The target was FabZ, the 3-hydroxyacyl-[acyl-carrier-protein] dehydratase of bacterial fatty acid synthesis, and the binder was a 63-residue helical miniprotein.

Target sequence: MSKYAIPSKVFLEMGGWRPPLLMVDRIDDFKYGPNGYVQVIKHVTYNDPYLAGHFPEDPIMPGAIISEIFGQASEYLSFLTDICDLYRERYNESLHSLRDIRGKIYDDNMRDIIRTRRAQVRGVLAAQNLKFKDTAWPGDTIEVVSKLAFADEKGFKHYSVSAHVGKRLISQGTIINYREVNL

Starting binder: GREEIIERFEEIAEEAEESGDFDILMEAFDEFSKEYGGDDEETDELFAEIQSIMREAWRRVNR

In silico complex, binder last:
């Protein structure tokens, strides 16, 4: 667990999702910039509601849920990047990491940026191309990494994503999100 | 080196444009990004240039 974990109240403000669709349990790492990425964590539990039907007496993490985690991770990457850009624009201070953001999380200025930008963003999955290499089970911790490969002029963002349990590669591929910022 | 990496991405991008298969370009990006994890300005500039190559290749096919 990262010592720079975002407190639950603020974490819920960063995402556009609520349980039961919220799949990310925490943001574990973040780097700003062209070589930026996010790492998020999903803990798989017997109490996850989709495991009751997938499959009775043989619970395994559905590929469709892993795809949703990839989409959410990718939006967290772009959202945290926006937060850093806005903070620099408004307060002339560069933030580059999860540690830097965590250090501002009790600042009313940062909280206002988070809430305002969250309300302005609309995004949808446009396309995906994923390979599923292995299975995740209850008791596993899935580490998901998303990196922005490029964005086009029309609002489509192309992310390279991967999911691991320890050293086991669970899934990897491409997520394309259409992302609008409505000022 | 830097010039060799850029040339590789330009070649893969051309192949992706001709075939319409951009998975090969995304796979190359994934491999490169796992190998190059520096925090310095030179690494950031290299990533930005590669991303520009990928974006322009996509744009040429998807006009």
């Amino acid at each position: 667990m990262s010592k720079y974990a975002i407190p639950s109240k603020v974490f819920l403000e960063m995402g556009g999702w609520r349980p039961p669709l919220l799949m990310v349990d925490r943001i574990d790492d973040f780097k700003y910039g062209p070589n930026g990425y996010v790492q998020v964590i999903k803990h798989v539990t017997y109490n996850d509601p989709y495991l009751a039907g997938h499959f009775p007496e043989d619970p395994i993490m559905p590929g469709a849920i892993i795809s949703e985690i990839f989409g959410q991770a990718s939006e967290y990457l772009s959202f945290l990047t926006d937060i850093c850009d806005l903070y620099r624009e408004r307060y002339n201070e560069s933030l580059h990491s999860l540690r830097d953001i965590r250090g501002k999380i009790y600042d009313d200025n940062m909280r206002d940026i988070i809430r305002t930008r969250r309300a302005q963003v609309r995004g949808v999955l446009a396309a995906q191309n994923l390979k599923f290499k292995d299975t995740a089970w209850p008791g596993d911790t899935i580490e998901v990494v998303s990196k922005l490969a490029f964005a086009d002029e029309k609002g489509f963002k192309h992310y390279s994503v991967s999911a691991h349990v320890g050293k086991r590669l669970i899934s990897q591929g491409t997520i394309i999100n259409y992302r609008e910022v409505n000022l | 080196g830097r010039e060799e990496i850029i040339e590789r991405f330009e070649e893969i991008a051309e192949e992706a444009e001709e075939s319409g298969d951009f998975d090969i370009l995304m796979e190359a990006f994934d491999e490169f990004s796992k190998e190059y994890g520096g925090d310095d300005e030179e690494t950031d500039e290299l990533f930005a240039e590669i991303q520009s190559i990928m974006r322009e290749a996509w744009r040429r096919v998807n006009r």

The site comprised a strand surface, including target residues Lys147 to Asp152, His158, Ser160 and Thr174, and an adjoining patch around Lys31 and the loop residues Pro34 and Asn35. The binder faced it with helices 2 and 3 and their connecting loop. All structures and binding outcomes were computed, and none was measured.

## Step 1: F29L and D39E

The F29L and D39E variant was expected to bind far more weakly than the starting design. Binder Phe29 in helix 2 had rested against target Leu148, Ala149 and Ser160, whereas the smaller leucine reached only Ala149. In the loop, Glu39 still touched target Lys31 but lacked the salt bridge made by Asp39. Either loss could have contributed.

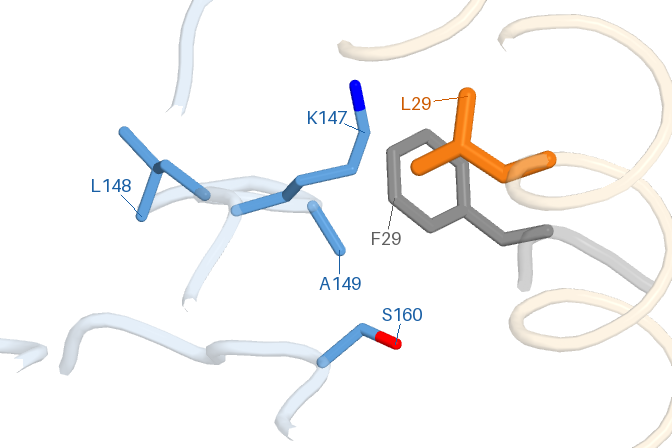
F29L, with the old side chain in gray, the new in orange, and target Lys147, Leu148, Ala149 and Ser160 in blue. Each close-up shows one of several predicted models, with close polar atoms joined by dashes; a bond that most other predictions lack is treated as absent in the text.

## Step 2: K34E and Q51H

With K34E and Q51H, predicted binding stayed about where it was. Binder position 34 lost its hydrogen bond to target Gln172. In helix 3, His51 preserved the bonds from Gln51 to the target backbone at Pro34 and Leu148 and added one at Ala149. Gains and losses may have cancelled.

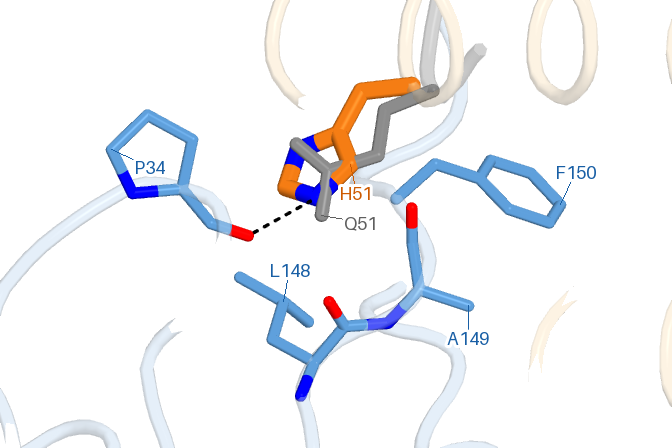
Q51H beside target Pro34, Leu148, Ala149 and Phe150.

## Step 3: M26I and W58Y

The computed effect of M26I and W58Y was unfavorable. Branched Ile26 picked up target Phe150 but lost Thr174, which the longer methionine had reached from helix 2. Tyr58 kept target Phe150 and His158 but, unlike tryptophan, missed Asp152. Reduced reach at either position was a plausible cause.

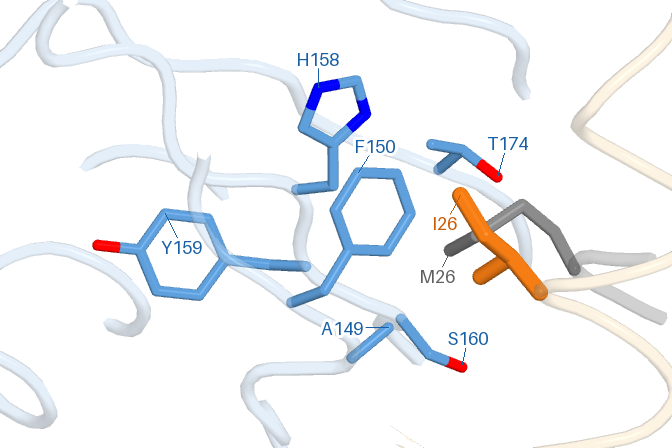
M26I near target Ala149, Phe150, Ser160 and Thr174.

## Step 4: M26Q and R55L

M26Q with R55L probably bound far more loosely than the best design so far, according to the model. The edits put a polar amide where binder Met26 had covered target Ala149, Ser160 and Thr174, and shortened the side chain lying against Phe150 and Ala151. No reliable binding arrangement emerged, so the new contacts could not be assessed.

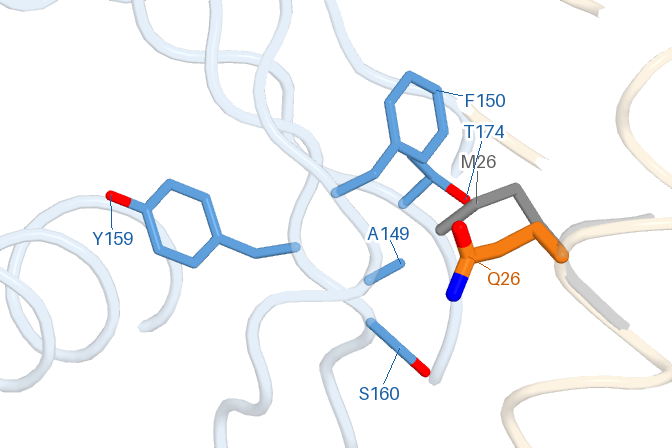
M26Q, laid onto the earlier design's pose, near target Ala149, Ser160 and Thr174.

## Step 5: M26E and E27G

For M26E and E27G, much weaker binding was expected. Binder Glu26 left the methionine's contacts for target Phe150 and a hydrogen bond to His158. Gly27 removed a salt bridge to target Lys131 and may have destabilized helix 2. A charge probably suited the surface beneath Met26 poorly, although the edits were not separated.

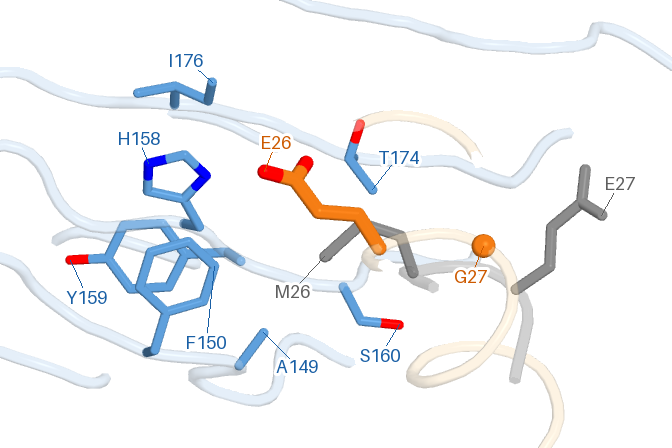
M26E and E27G near target Ala149, Phe150, His158, Ser160 and Thr174.

## Step 6: D30N and D39S

Predicted binding worsened with D30N and D39S. Binder Asn30 retained the hydrogen bond to target Ser160. Neutral Ser39, however, could not form a salt bridge with target Lys31, and the backbone of binder Gly38 lost its bond to that lysine, making the loop the likelier source of the decline.

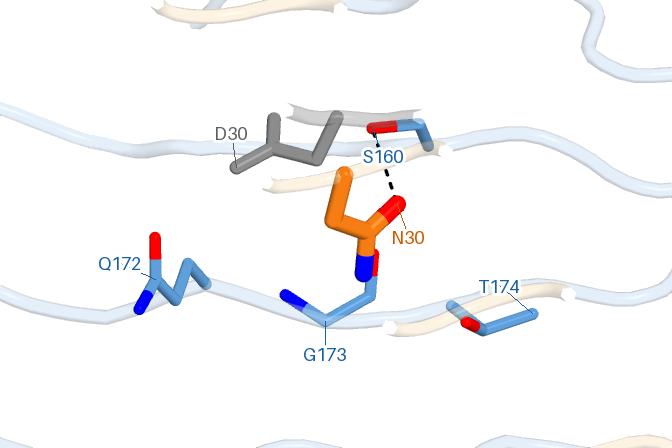
D30N beside target Ser160, Gln172 and Thr174.

## Step 7: E27S and F29M

E27S and F29M had a strongly unfavorable effect on modelled binding. Binder Ser27 gave up the salt bridge to target Lys131, and Met29 only grazed Lys147 and Ala149. Like leucine, methionine seemed unable to replace the broad face of the phenyl ring.

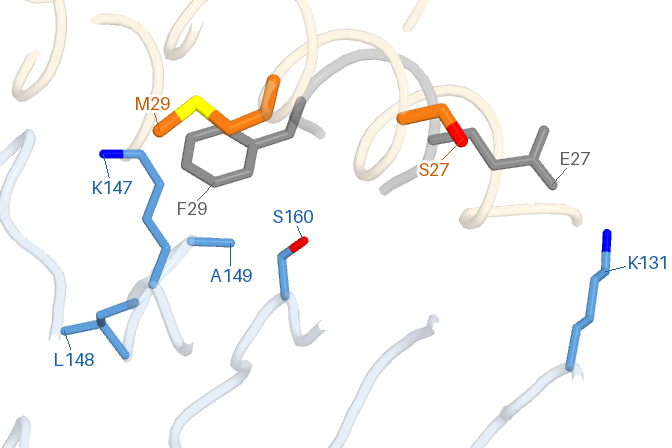
F29M and E27S near target Lys131, Lys147, Leu148, Ala149 and Ser160.

## Step 8: F47Y and A48R

The variant with F47Y and A48R was predicted to bind more tightly than the best design so far, and both edits were carried forward. In helix 3, Tyr47 still lay against target Pro34 and Asn35, and Arg48 against Pro34. The backbone of binder Gly37 gained a bond to target Lys31, while backbone bonding from binder Ser33 and the bond to target Gln172 disappeared. Larger side chains may have covered the target loop better, but the contacts did not single out a cause.

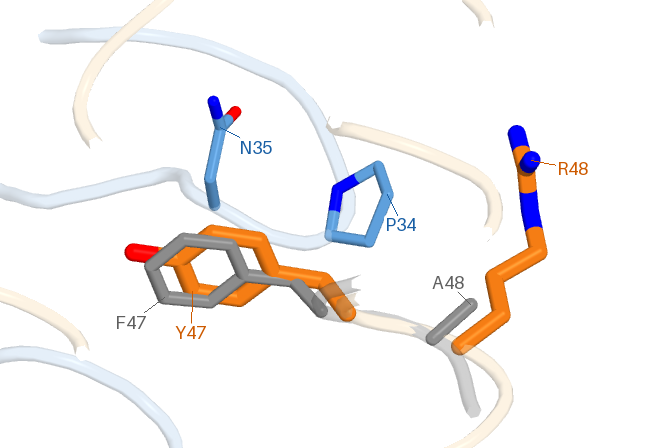
F47Y and A48R beside target Pro34 and Asn35.

## Step 9: F29W and S33Q

With F29W and S33Q, far weaker binding was expected. Despite its size, binder Trp29 contacted only target Ala149. Gln33 scarcely met target Lys147, to which serine had hydrogen-bonded, and binder Gly37 and Gly38 lost their backbone bonds to Lys31. The added bulk may have kept helix 2 from seating closely.

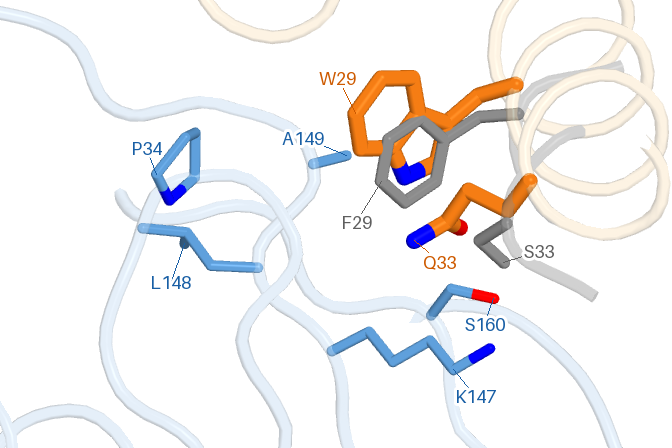
F29W and S33Q near target Lys147, Leu148, Ala149 and Ser160.

## Step 10: D44L and R55Y

D44L and R55Y left predicted binding essentially unchanged. In helix 3, Leu44 extended its contact from target Pro34 to Asn35. Tyr55 kept the arginine's contacts with target Phe150 and Asp152 and added a hydrogen bond to Glu153. Both positions appeared tolerant, and the extra contacts brought no net benefit.

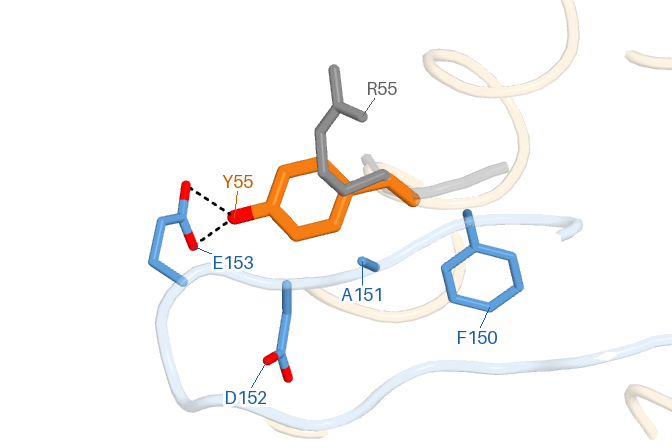
R55Y beside target Phe150, Asp152 and Glu153.

## Step 11: F29L and R48Y

The computed effect of F29L with R48Y was strongly unfavorable. Binder Tyr48 retained contact with target Pro34, but Leu29 again missed Leu148 and Ser160. The recurrence with a different partner edit implicated the loss of Phe29.

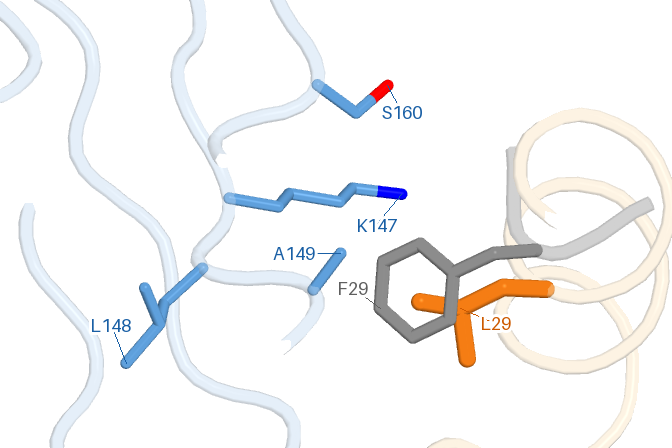
F29L near target Lys147, Leu148, Ala149 and Ser160.

## Step 12: I12L and D44Q

In the model, I12L with D44Q was probably indistinguishable from the best design so far. Binder position 12, in helix 1, made no lasting target contact with either side chain. Gln44 touched target Pro34 as aspartate had, suggesting that no charge was needed there.

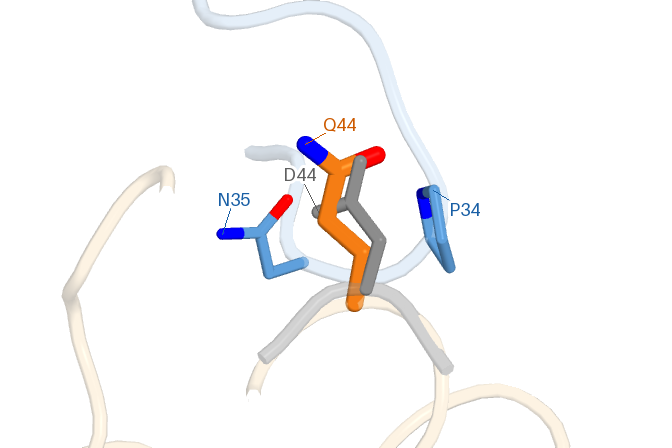
D44Q beside target Pro34 and Asn35.

## Step 13: G38L and R55Y

For G38L and R55Y, we expected far weaker binding. The complex could not be modelled with confidence. Because Tyr55 had been tolerated in step 10, G38L was the likelier cause. Binder Gly38 had bonded through its backbone to target Lys31 and Asn35, perhaps in a conformation that leucine could not readily adopt.

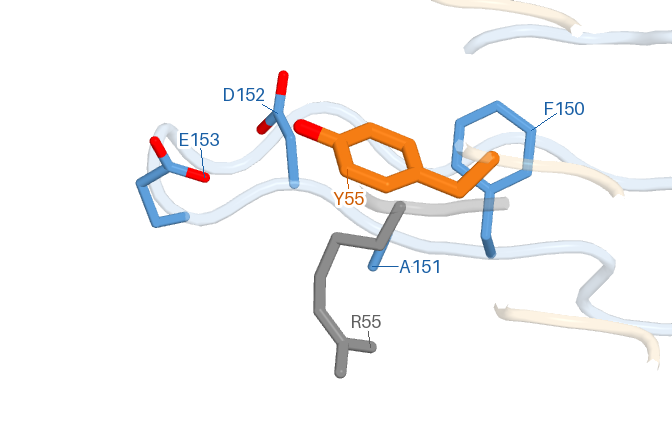
R55Y near target Phe150, Asp152 and Glu153.

## Step 14: D30G and Y47T

Predicted binding fell sharply with D30G and Y47T. Binder Gly30 lost the hydrogen bond to target Ser160, and Thr47 still met Pro34 and Asn35 but offered less surface than an aromatic ring. Glycine and threonine are also poor helix formers, so the binder's own structure may have suffered.

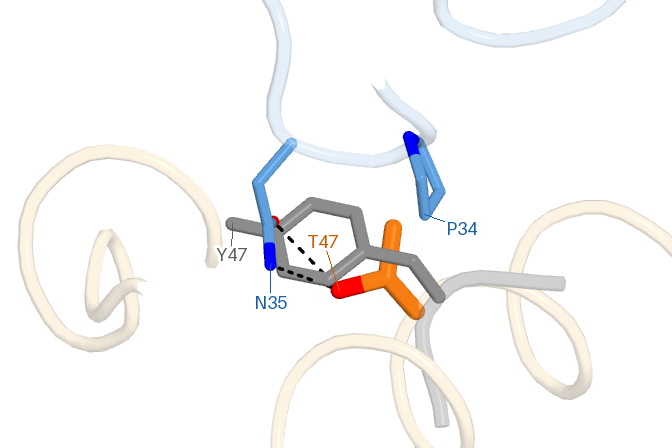
Y47T beside target Pro34 and Asn35.

## Step 15: G37P and Y47T

G37P with Y47T was unfavorable for modelled binding. Binder Pro37 kept the backbone bond to target Lys31, although neighboring Gly38 lost its bond to Asn35. Thr47 retained the same partners as tyrosine, but this second decline was consistent with a preference for a ring against the target loop.

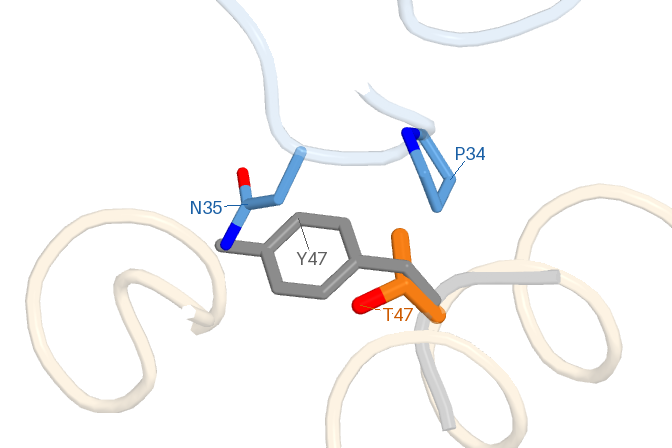
Y47T near target Pro34 and Asn35.

## Step 16: D44Q and Q51E

The D44Q and Q51E variant was predicted to bind more tightly, and it became the best design so far. Binder Gln44 stayed on target Pro34. Glu51 gave up the bonds to the target backbone and lay against Phe150, while binder Phe29 gained contact with target Lys147, and Met54 with Ala149. The neutral result in step 12 hinted that Q51E mattered more, possibly by allowing closer packing nearby.

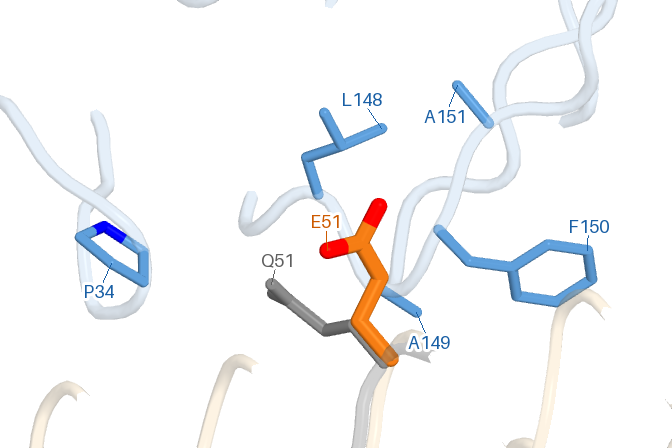
Q51E near target Pro34, Leu148, Ala149 and Phe150.

## Step 17: D30S and G37T

For D30S and G37T, stronger binding was expected, and both edits were retained. Binder Ser30 only brushed target Ser160, and Thr37 kept the backbone bond to Lys31. These contacts did not explain the gain, but they suggested that the hydrogen bond from Asp30 was dispensable.

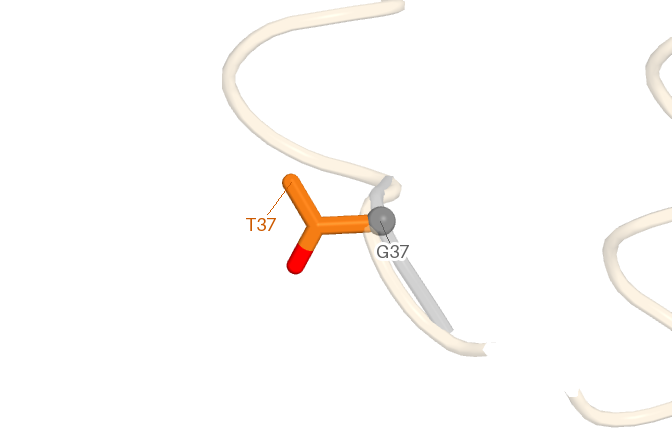
G37T, with no target residue close enough to be drawn.

## What the predictions favored

The best design overall carried D30S, G37T, D44Q, F47Y, A48R and Q51E. It had a confidently modelled interface and was predicted to bind far better than the starting design.

Final binder: GREEIIERFEEIAEEAEESGDFDILMEAFSEFSKEYTGDDEETQELYREIESIMREAWRRVNR

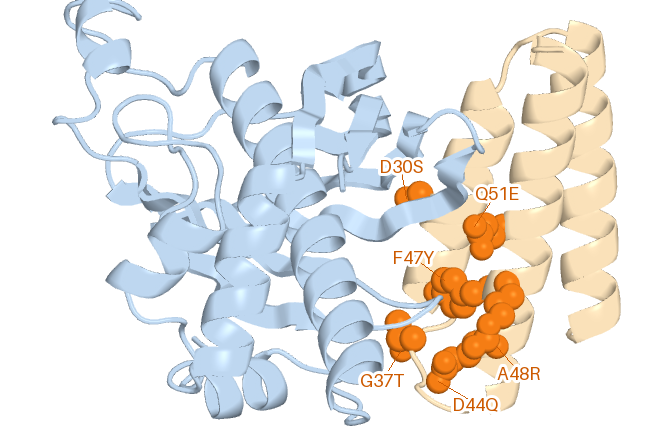
The final complex, with the target in pale blue, the binder in pale orange and side chains differing from the start as orange spheres.

Because edits came in pairs, individual preferences remained inferences. On the target strands, the predictions favored binder Phe29 across Lys147 to Ala149 and Ser160, with long, nonpolar Met26 reaching Thr174 and small Ser33 bonding to Lys147. Binder Met54 and the large ring of Trp58 covered target Phe150, with Glu51 alongside.

At the adjoining patch, they favored an aromatic residue at binder position 47 against target Pro34 and Asn35, with Arg48 nearby, glycine at 38, and Asp39 paired with target Lys31. Binder position 44 accepted varied side chains, 55 accepted arginine or tyrosine, and 30 and 37 accommodated serine and threonine, respectively.

The predictions argued against replacing Phe29 with smaller or larger side chains, placing polar or branched residues at 26, adding bulk at 33 or 38, shrinking 47, and introducing glycine into helix 2. Close packing appeared to matter more than additional hydrogen bonds.